# Editing an antibody against an archaeal TrmB domain

A glutamate on one of the target's helices sat at the heart of this binding site, ringed by hydrogen-bonding side chains from both antibody chains. Arginines and a lysine lay nearby, along with a patch of nonpolar helix surface. The target was an archaeal transcription regulator TrmB N-terminal domain-containing protein, and the binder was an antibody Fv.

No affinity was measured here: every structure and binding outcome is a prediction.

Target sequence: MVSMEQVENDMARELMVSMDVIKVYMLLIRKGMLNAREIADELKIDISKVNDALSNLLRDGACIEINGRYEALNPRFAVTNMYRMLCLRMNREVKRNERIDGIASILEKVYDDARR

Starting antibody: VH: QVQLTESGPGLVAPSQSLSITCTVSGFSFTDGIDHWVRQPPGKGLEWLVVIWLDGDTDYNSALKSRLSISKDNSKSQVFLKMNSLQTDDTAMYYCARSFGNIYWGQGTTLTVSS VL: DIELTQSPATLSVTPGDSVSLSCRASQSVGSDLHWYQQKSHESPRLLIKYADELESGIPSRFSGSGSGTDFTLSINSVETEDFGMYFCQQSDDTPYTFGGGTKLEIK

Here is the predicted structure of the unmutated complex.
Amino acid sequence: MVSMEQVENDMARELMVSMDVIKVYMLLIRKGMLNAREIADELKIDISKVNDALSNLLRDGACIEINGRYEALNPRFAVTNMYRMLCLRMNREVKRNERIDGIASILEKVYDDARR
Amino acid sequence: QVQLTESGPGLVAPSQSLSITCTVSGFSFTDGIDHWVRQPPGKGLEWLVVIWLDGDTDYNSALKSRLSISKDNSKSQVFLKMNSLQTDDTAMYYCARSFGNIYWGQGTTLTVSS
Amino acid sequence: DIELTQSPATLSVTPGDSVSLSCRASQSVGSDLHWYQQKSHESPRLLIKYADELESGIPSRFSGSGSGTDFTLSINSVETEDFGMYFCQQSDDTPYTFGGGTKLEIK
């Protein structure tokens, strides 16, 4: 049985990002568009760490910014984009990754359910 | 509890075709990344094929011309077909699913004999 | 195809011994290497996934290490139930491949 805690940990490991990045992304897919203060309040972490995480997500094509608010891209694209960017930074060939594909699909269901 | 169960014909004559079904139960998602793997008696494991979440497939290159994989997520079933069977295709055939975790079936025996 | 070479082919030990099994890949597989145990007439049993992640339900005397091309499965204080075949499998690139195995047997 796959828990969300396991998915988040696997995601952080496979994408080589901090748990702050994962937590910010997960909040955005569940709650929709939020600004940095709303994210910091909800996650109870320092706003400077939220801004660092948002910068990471923006750079890797996992979210977009509209007038100071941030919206997650669908995990099917966002998780794949983050993985592709990691491969490029590490000078590695981009190829199918079983764990990444599974994570993207699991999170897409969370994303879709939150928009119903 | 997740369970994968293979079912197939057991005994088949040379030159005929194989069809094996993997049925997935106890799994809270409707899909996964599905594989077929075989093991000839007393020998090692040989990976055959994967079907990815988007439906793309990759095959063992030595067997590609004889293999096909498909699935029906509405029935939680994964299918392996293999044409032009030979006696050295005799093996235990396993399905496996990767989706967060990795799950294996118990295997089904195929004997190819005249 | 990525070849996985396991050594030794056979390892004879007494219960209580600690052992290490080697798997070497013909090219880097990153951390996409998994370890299985297989006892006679049974399905493979996953022990370690992604080089060093212990599978749920597997005793902590099992551990994995390595990355790239060189990987090790360690068993601290072998128990009688541990005798059997051990093999590695890579999932870095298709076709996925398995090592030839190491037989762990009682001395």

Numbering runs sequentially along each chain. Each round edited the best design so far, called the parent, and was compared with it. The central glutamate was target E98, hydrogen-bonded at the start by heavy-chain H35 and S98 and light-chain Y96.

## Round 1: Light-chain E53F

The prediction for light-chain E53F was that binding went sharply down. In the parent, this CDR-L2 glutamate lay against target R13 and formed salt bridges with R13 and R99, despite the like charge of target D10 nearby.

With phenylalanine, the model could not place the antibody reliably, so there were no new contacts to read. Losing the partner of those arginines was a plausible cause. The edit was dropped.

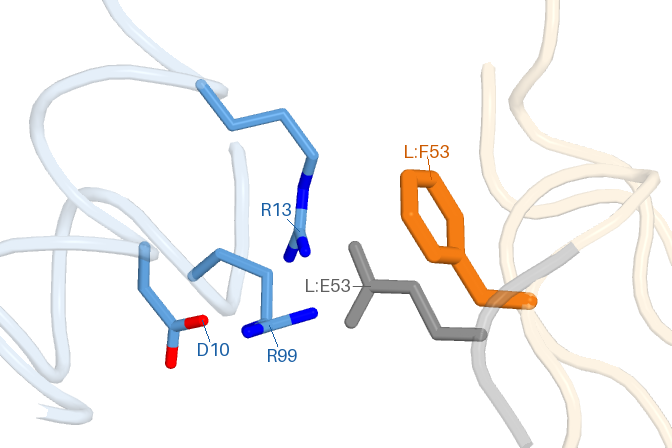
Light-chain E53F near target D10, R13 and R99, with the old side chain in gray, the new one in orange and target residues in blue. Throughout, dashed lines are the polar contacts of just the one model drawn; the text counts only contacts that most of the models share.

## Round 2: Light-chain E53Y

Edited by light-chain E53Y, the antibody was predicted to bind much less strongly. Again, no dependable bound arrangement emerged. Tyrosine adds a hydroxyl to the ring, but that apparently could not replace a carboxylate between target R13 and R99. The parent stayed.

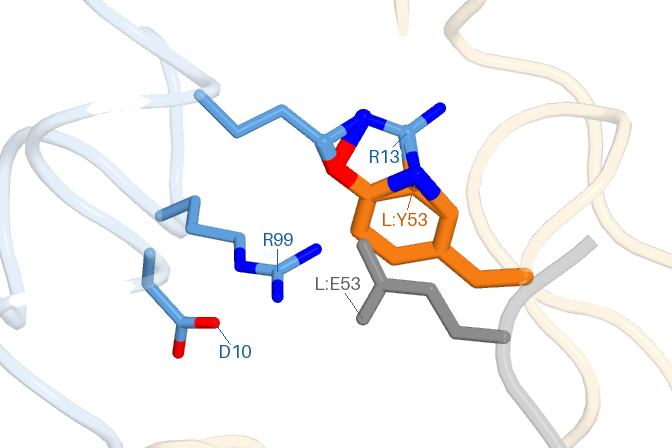
Light-chain E53Y with target D10, R13 and R99.

## Round 3: Light-chain E53Q

When light-chain E53Q was modeled, the complex was greatly destabilized. Glutamine still rested against target R13, but the salt bridges were gone, as was the hydrogen bond from light-chain Y96 to target E98.

Glutamine has nearly the shape of glutamate without its charge. Together with the aromatic edits, this suggested that the negative charge itself mattered. The glutamate was kept.

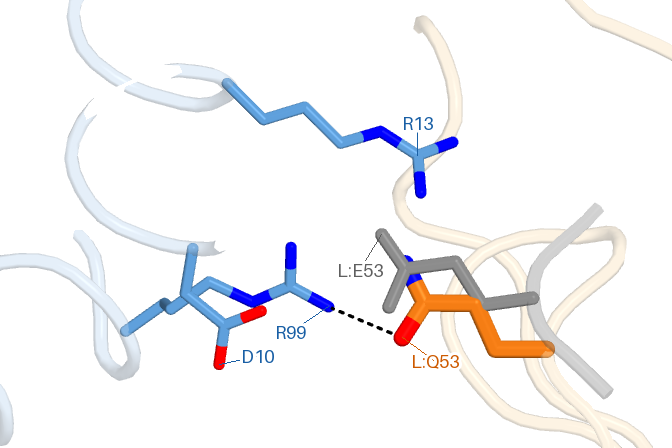
Light-chain E53Q beside target D10, R13 and R99.

## Round 4: Heavy-chain N101S

From what the model said, heavy-chain N101S likely had little effect on binding. The CDR-H3 asparagine had hydrogen-bonded to target Q6, while the shorter serine made no lasting contact. Such a bond may gain little over bonding to water. The edit was not adopted.

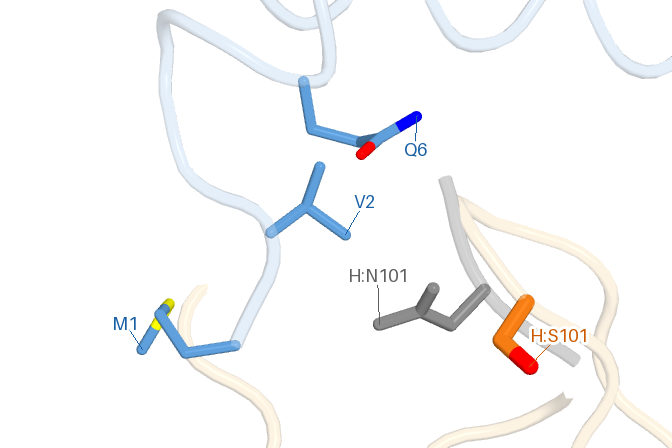
Heavy-chain N101S with target M1, V2 and Q6.

## Round 5: Light-chain D93Q

For light-chain D93Q, the model expected binding to hold. The CDR-L3 aspartate only grazed target K95, and glutamine did the same. With no firm interaction made or broken, the parent remained unchanged.

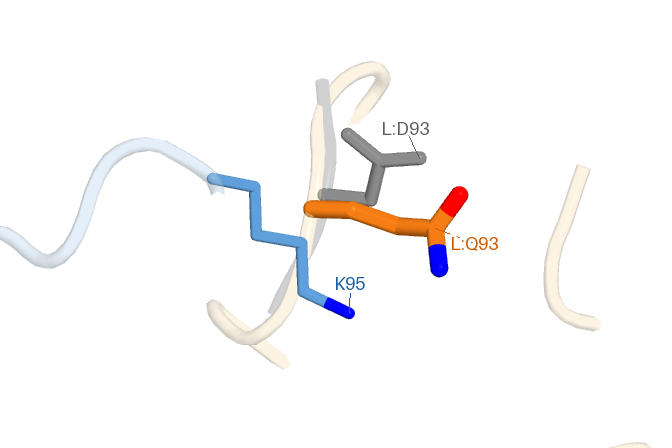
Light-chain D93Q near target K95.

## Round 6: Heavy-chain L53F, S98A and N101V, light-chain D52S

The call for heavy-chain L53F, S98A and N101V with light-chain D52S was a steep drop in predicted binding. In the parent, heavy-chain L53 leaned on target D101, heavy-chain S98 and N101 hydrogen-bonded to target E98 and Q6, and light-chain D52 paired with target R13.

The variant had no trustworthy placement on the target. It removed several polar partners and enlarged a contact residue, so this round alone could not assign blame. The set was discarded.

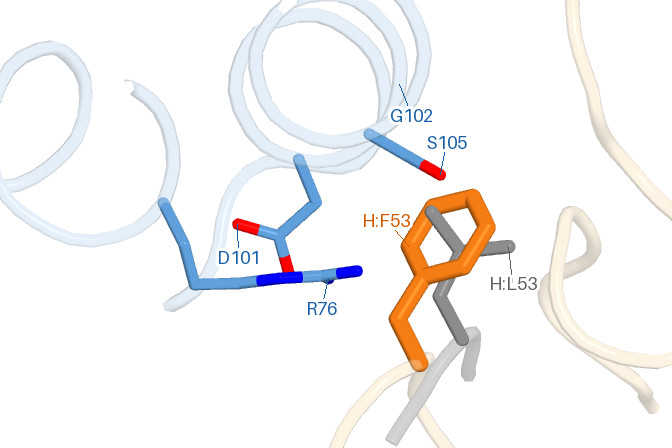
Heavy-chain L53F, one of this round's edits, with target R76, D101, G102 and S105.

## Round 7: Heavy-chain L53F

With heavy-chain L53F alone, the antibody was expected to bind far less strongly. The CDR-H2 ring kept leucine's contact with target D101 and reached S105, while heavy-chain I33 and W52 also met target D101. However, light-chain Y96 lost its hydrogen bond to target E98.

The larger ring may have shifted the antibody, trading a central polar bond for less useful packing. This edit could have accounted for the previous round's drop, though that did not clear its companions. Leucine stayed.

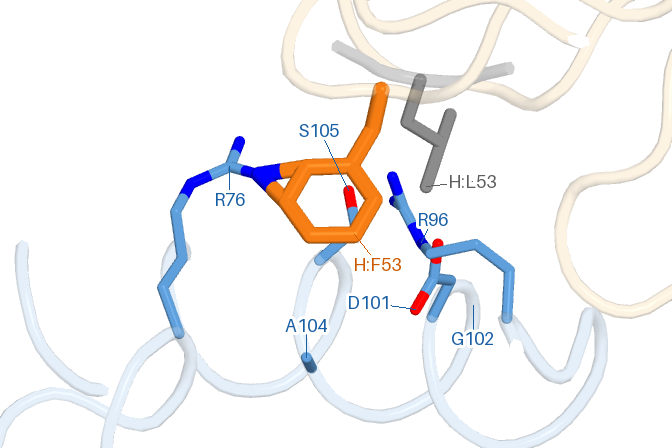
Heavy-chain L53F among target R76, R96, D101, G102, A104 and S105.

## Round 8: Heavy-chain I33V, light-chain G30Y, D32N and D93E

When heavy-chain I33V was modeled with light-chain G30Y, D32N and D93E, the complex was stabilized. In CDR-H1, valine preserved isoleucine's contact with target E98. In CDR-L1, tyrosine settled against target R92, where glycine had made no regular contact. Light-chain D32N removed a negative charge near target E14, and the asparagine just brushed target R92.

Light-chain D93E turned a glancing contact with target K95 into packing and a salt bridge, although it also approached the target's own E93. Added packing, relieved repulsion and longer reach could each have helped, and none was tested alone. All four edits entered the new parent.

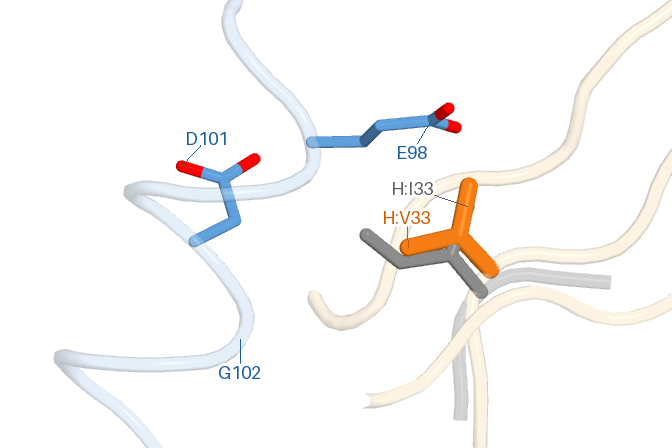
Heavy-chain I33V, one of this round's edits, with target E98, D101 and G102.

## Round 9: Heavy-chain F99L

According to the model, heavy-chain F99L likely enhanced binding. The CDR-H3 phenylalanine had covered target G102, S105 and I106, and leucine kept G102 and I106.

Its neighbors rearranged. Heavy-chain F27 reached target M1, heavy-chain D31 made a backbone hydrogen bond with target S105, and heavy-chain L53 touched that serine too, while heavy-chain F29 left target I106. A smaller hydrophobic side chain may have let the loops sit more comfortably on the helix. This became the parent.

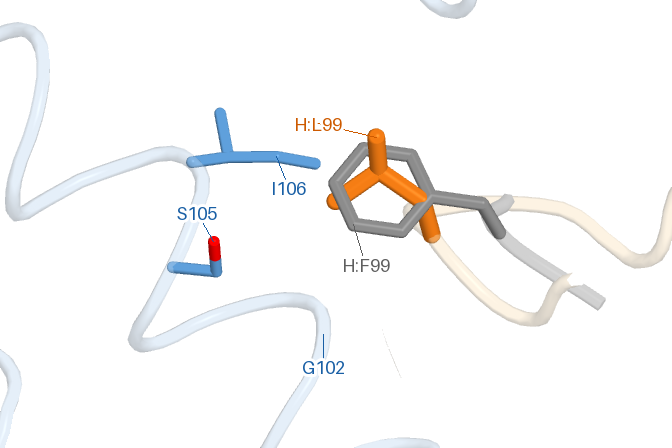
Heavy-chain F99L against target G102, S105 and I106.

## Round 10: Heavy-chain G100L

For heavy-chain G100L, the model expected binding to rise. Glycine had only skimmed target V2, D10, G102 and I106. Leucine nestled among target V2, V7, R99, G102, I103 and I106, apparently filling a largely nonpolar hollow and shielding it from water.

Heavy-chain F29 now met target V2 and I106, and heavy-chain S98 regained its hydrogen bond to target E98. The contacts that heavy-chain F27, D31 and L53 had picked up in the previous round disappeared. The edit was carried forward.

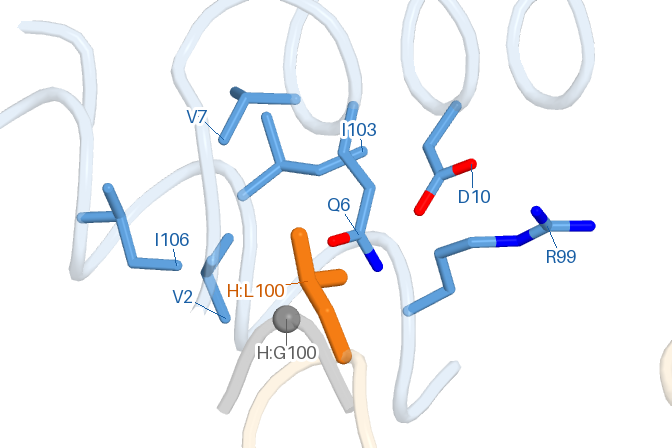
Heavy-chain G100L among target V2, Q6, V7, D10, R99, I103 and I106.

## Round 11: Heavy-chain D56N and S98K, light-chain D92H and Y96E

The prediction for heavy-chain D56N and S98K with light-chain D92H and Y96E was that binding went down. Heavy-chain D56N gave up a salt bridge to target R96, and light-chain D92H exchanged one to target K95 for simple packing.

At target E98, heavy-chain S98K replaced a hydrogen bond with a salt bridge, but light-chain Y96E replaced another with a like charge. Heavy-chain V33 also lost touch with target E98, and light-chain E93 no longer lay against target K95. The new salt bridge seemed unable to offset the rest, though no single edit could be blamed. The parent stayed.

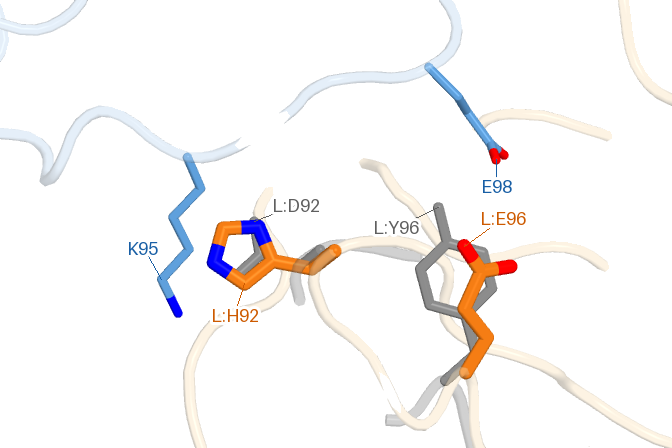
Light-chain D92H and Y96E with target K95 and E98.

## Round 12: Light-chain Y30F

Edited by light-chain Y30F, the antibody was predicted to bind about as strongly. Phenylalanine lay against target R92 as tyrosine had, suggesting that the hydroxyl added little. Heavy-chain L99 lost contact with target G102 at no evident cost. Tyrosine was retained.

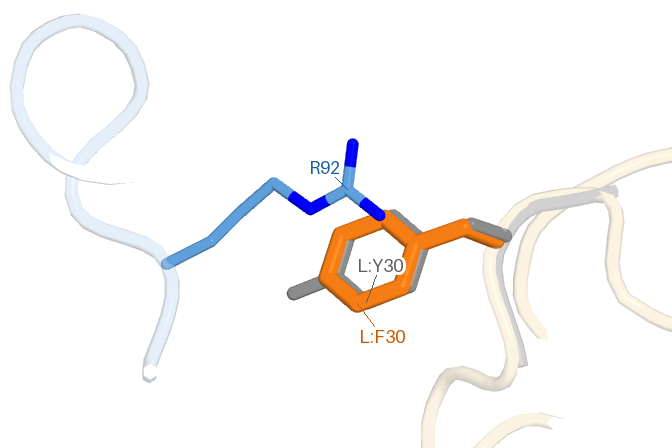
Light-chain Y30F beside target R92.

## Round 13: Light-chain D92N

When light-chain D92N was modeled, the complex was essentially unaffected. The CDR-L3 salt bridge to target K95 faded to a light touch, and light-chain E93 lost its packing against that lysine. Light-chain E93 still offered a negative charge there, which may have made the aspartate dispensable. The edit was not kept.

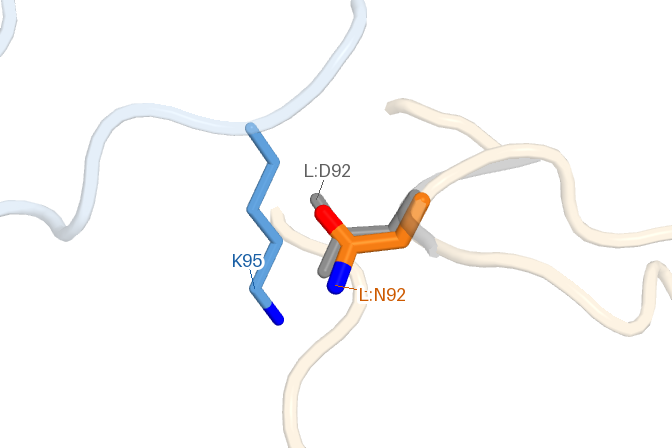
Light-chain D92N near target K95.

## Round 14: Heavy-chain W52D

From what the model said, heavy-chain W52D likely diminished binding. The CDR-H2 tryptophan had spanned target R96 and E98. Aspartate touched R96 and formed a salt bridge with it, but no longer reached E98.

Light-chain Y96 gained packing against target E98, yet heavy-chain H35 lost its hydrogen bond there. Heavy-chain L100 also slipped from target G102, and light-chain E93 stopped resting on target K95. Since heavy-chain D54 and D56 already paired with target R96, another acid was probably worth less than the broad ring. Tryptophan stayed.

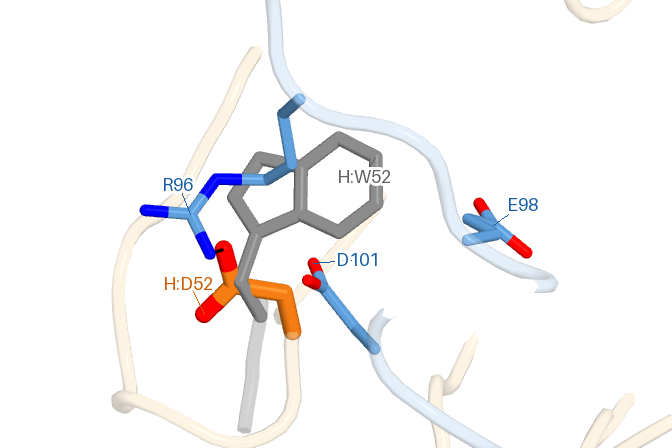
Heavy-chain W52D with target R96, E98 and D101.

## Round 15: Light-chain D52Q

For light-chain D52Q, the model expected binding to hold. The CDR-L2 aspartate had formed a salt bridge with target R13, whereas glutamine found no stable partner. Light-chain E53 still engaged that arginine, perhaps covering the loss. The parent was unchanged.

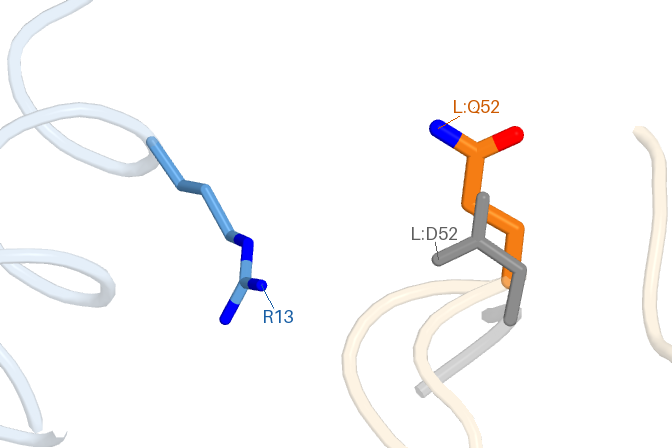
Light-chain D52Q near target R13.

## Round 16: Light-chain D52G

The call for light-chain D52G was that predicted binding stayed flat. Glycine also gave up the bridge to target R13 and made no consistent contact. Even removing the side chain was tolerated, which supported a minor role for this aspartate. The edit was not adopted.

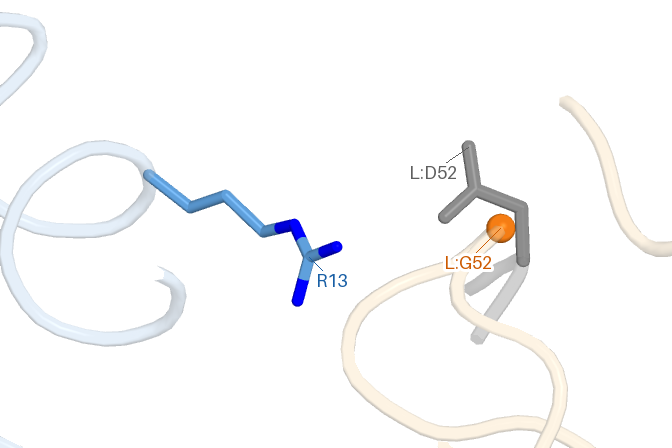
Light-chain D52G near target R13.

## Round 17: Light-chain D92E

With light-chain D92E, the antibody was expected to bind about as strongly. The longer glutamate kept the salt bridge to target K95 and added one to target R92, while light-chain Y30 reached target M90. The extra contacts did not explain the unchanged outcome, although asparagine had already suggested that charge here mattered little. The parent stayed.

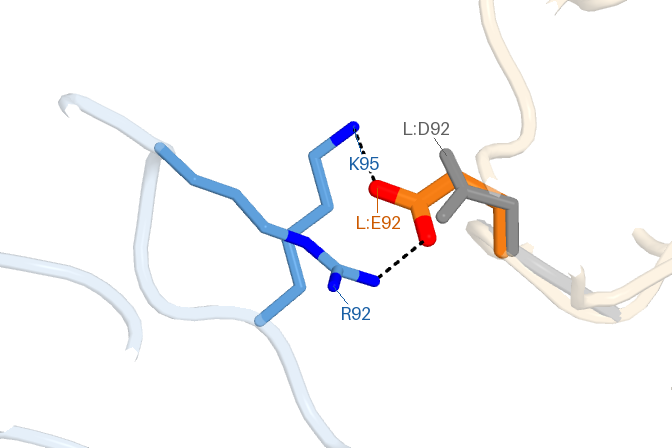
Light-chain D92E with target R92 and K95.

## The resulting design

The best design came from round 10 and carried heavy-chain I33V, F99L and G100L with light-chain G30Y, D32N and D93E. It was predicted to bind far better than the starting antibody, with a confidently modeled interface.

Final antibody: VH: QVQLTESGPGLVAPSQSLSITCTVSGFSFTDGVDHWVRQPPGKGLEWLVVIWLDGDTDYNSALKSRLSISKDNSKSQVFLKMNSLQTDDTAMYYCARSLLNIYWGQGTTLTVSS VL: DIELTQSPATLSVTPGDSVSLSCRASQSVYSNLHWYQQKSHESPRLLIKYADELESGIPSRFSGSGSGTDFTLSINSVETEDFGMYFCQQSDETPYTFGGGTKLEIK

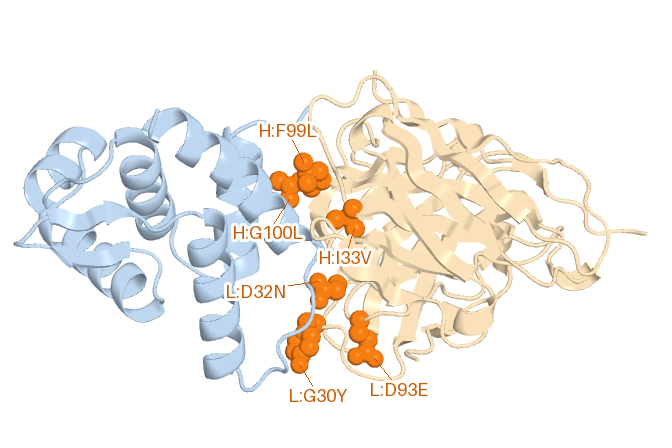
The final complex, with the target in pale blue, the antibody in pale orange and side chains that differ from the start as orange spheres.

## What this target wants

The predictions favored leucines at heavy-chain positions 99 and 100, covering target G102 and I106 and filling the space beside V2, V7 and I103. They also favored glutamate at light-chain 53, between target R13 and R99.

Around target E98, the preferred design kept hydrogen bonds from heavy-chain H35 and S98 and light-chain Y96, with heavy-chain W52 alongside and heavy-chain D54 and D56 facing target R96. An aromatic ring at light-chain 30 and glutamate at light-chain 93 suited target R92 and K95, though their benefit appeared only within a group of edits. Light-chain 52 and 92 and heavy-chain 101 tolerated the single edits tried.

The predictions argued against neutralizing light-chain E53, enlarging heavy-chain L53 to phenylalanine, or trading heavy-chain W52 for an acid. Added contacts or salt bridges did not rescue designs that disturbed the hydrogen bonds around target E98.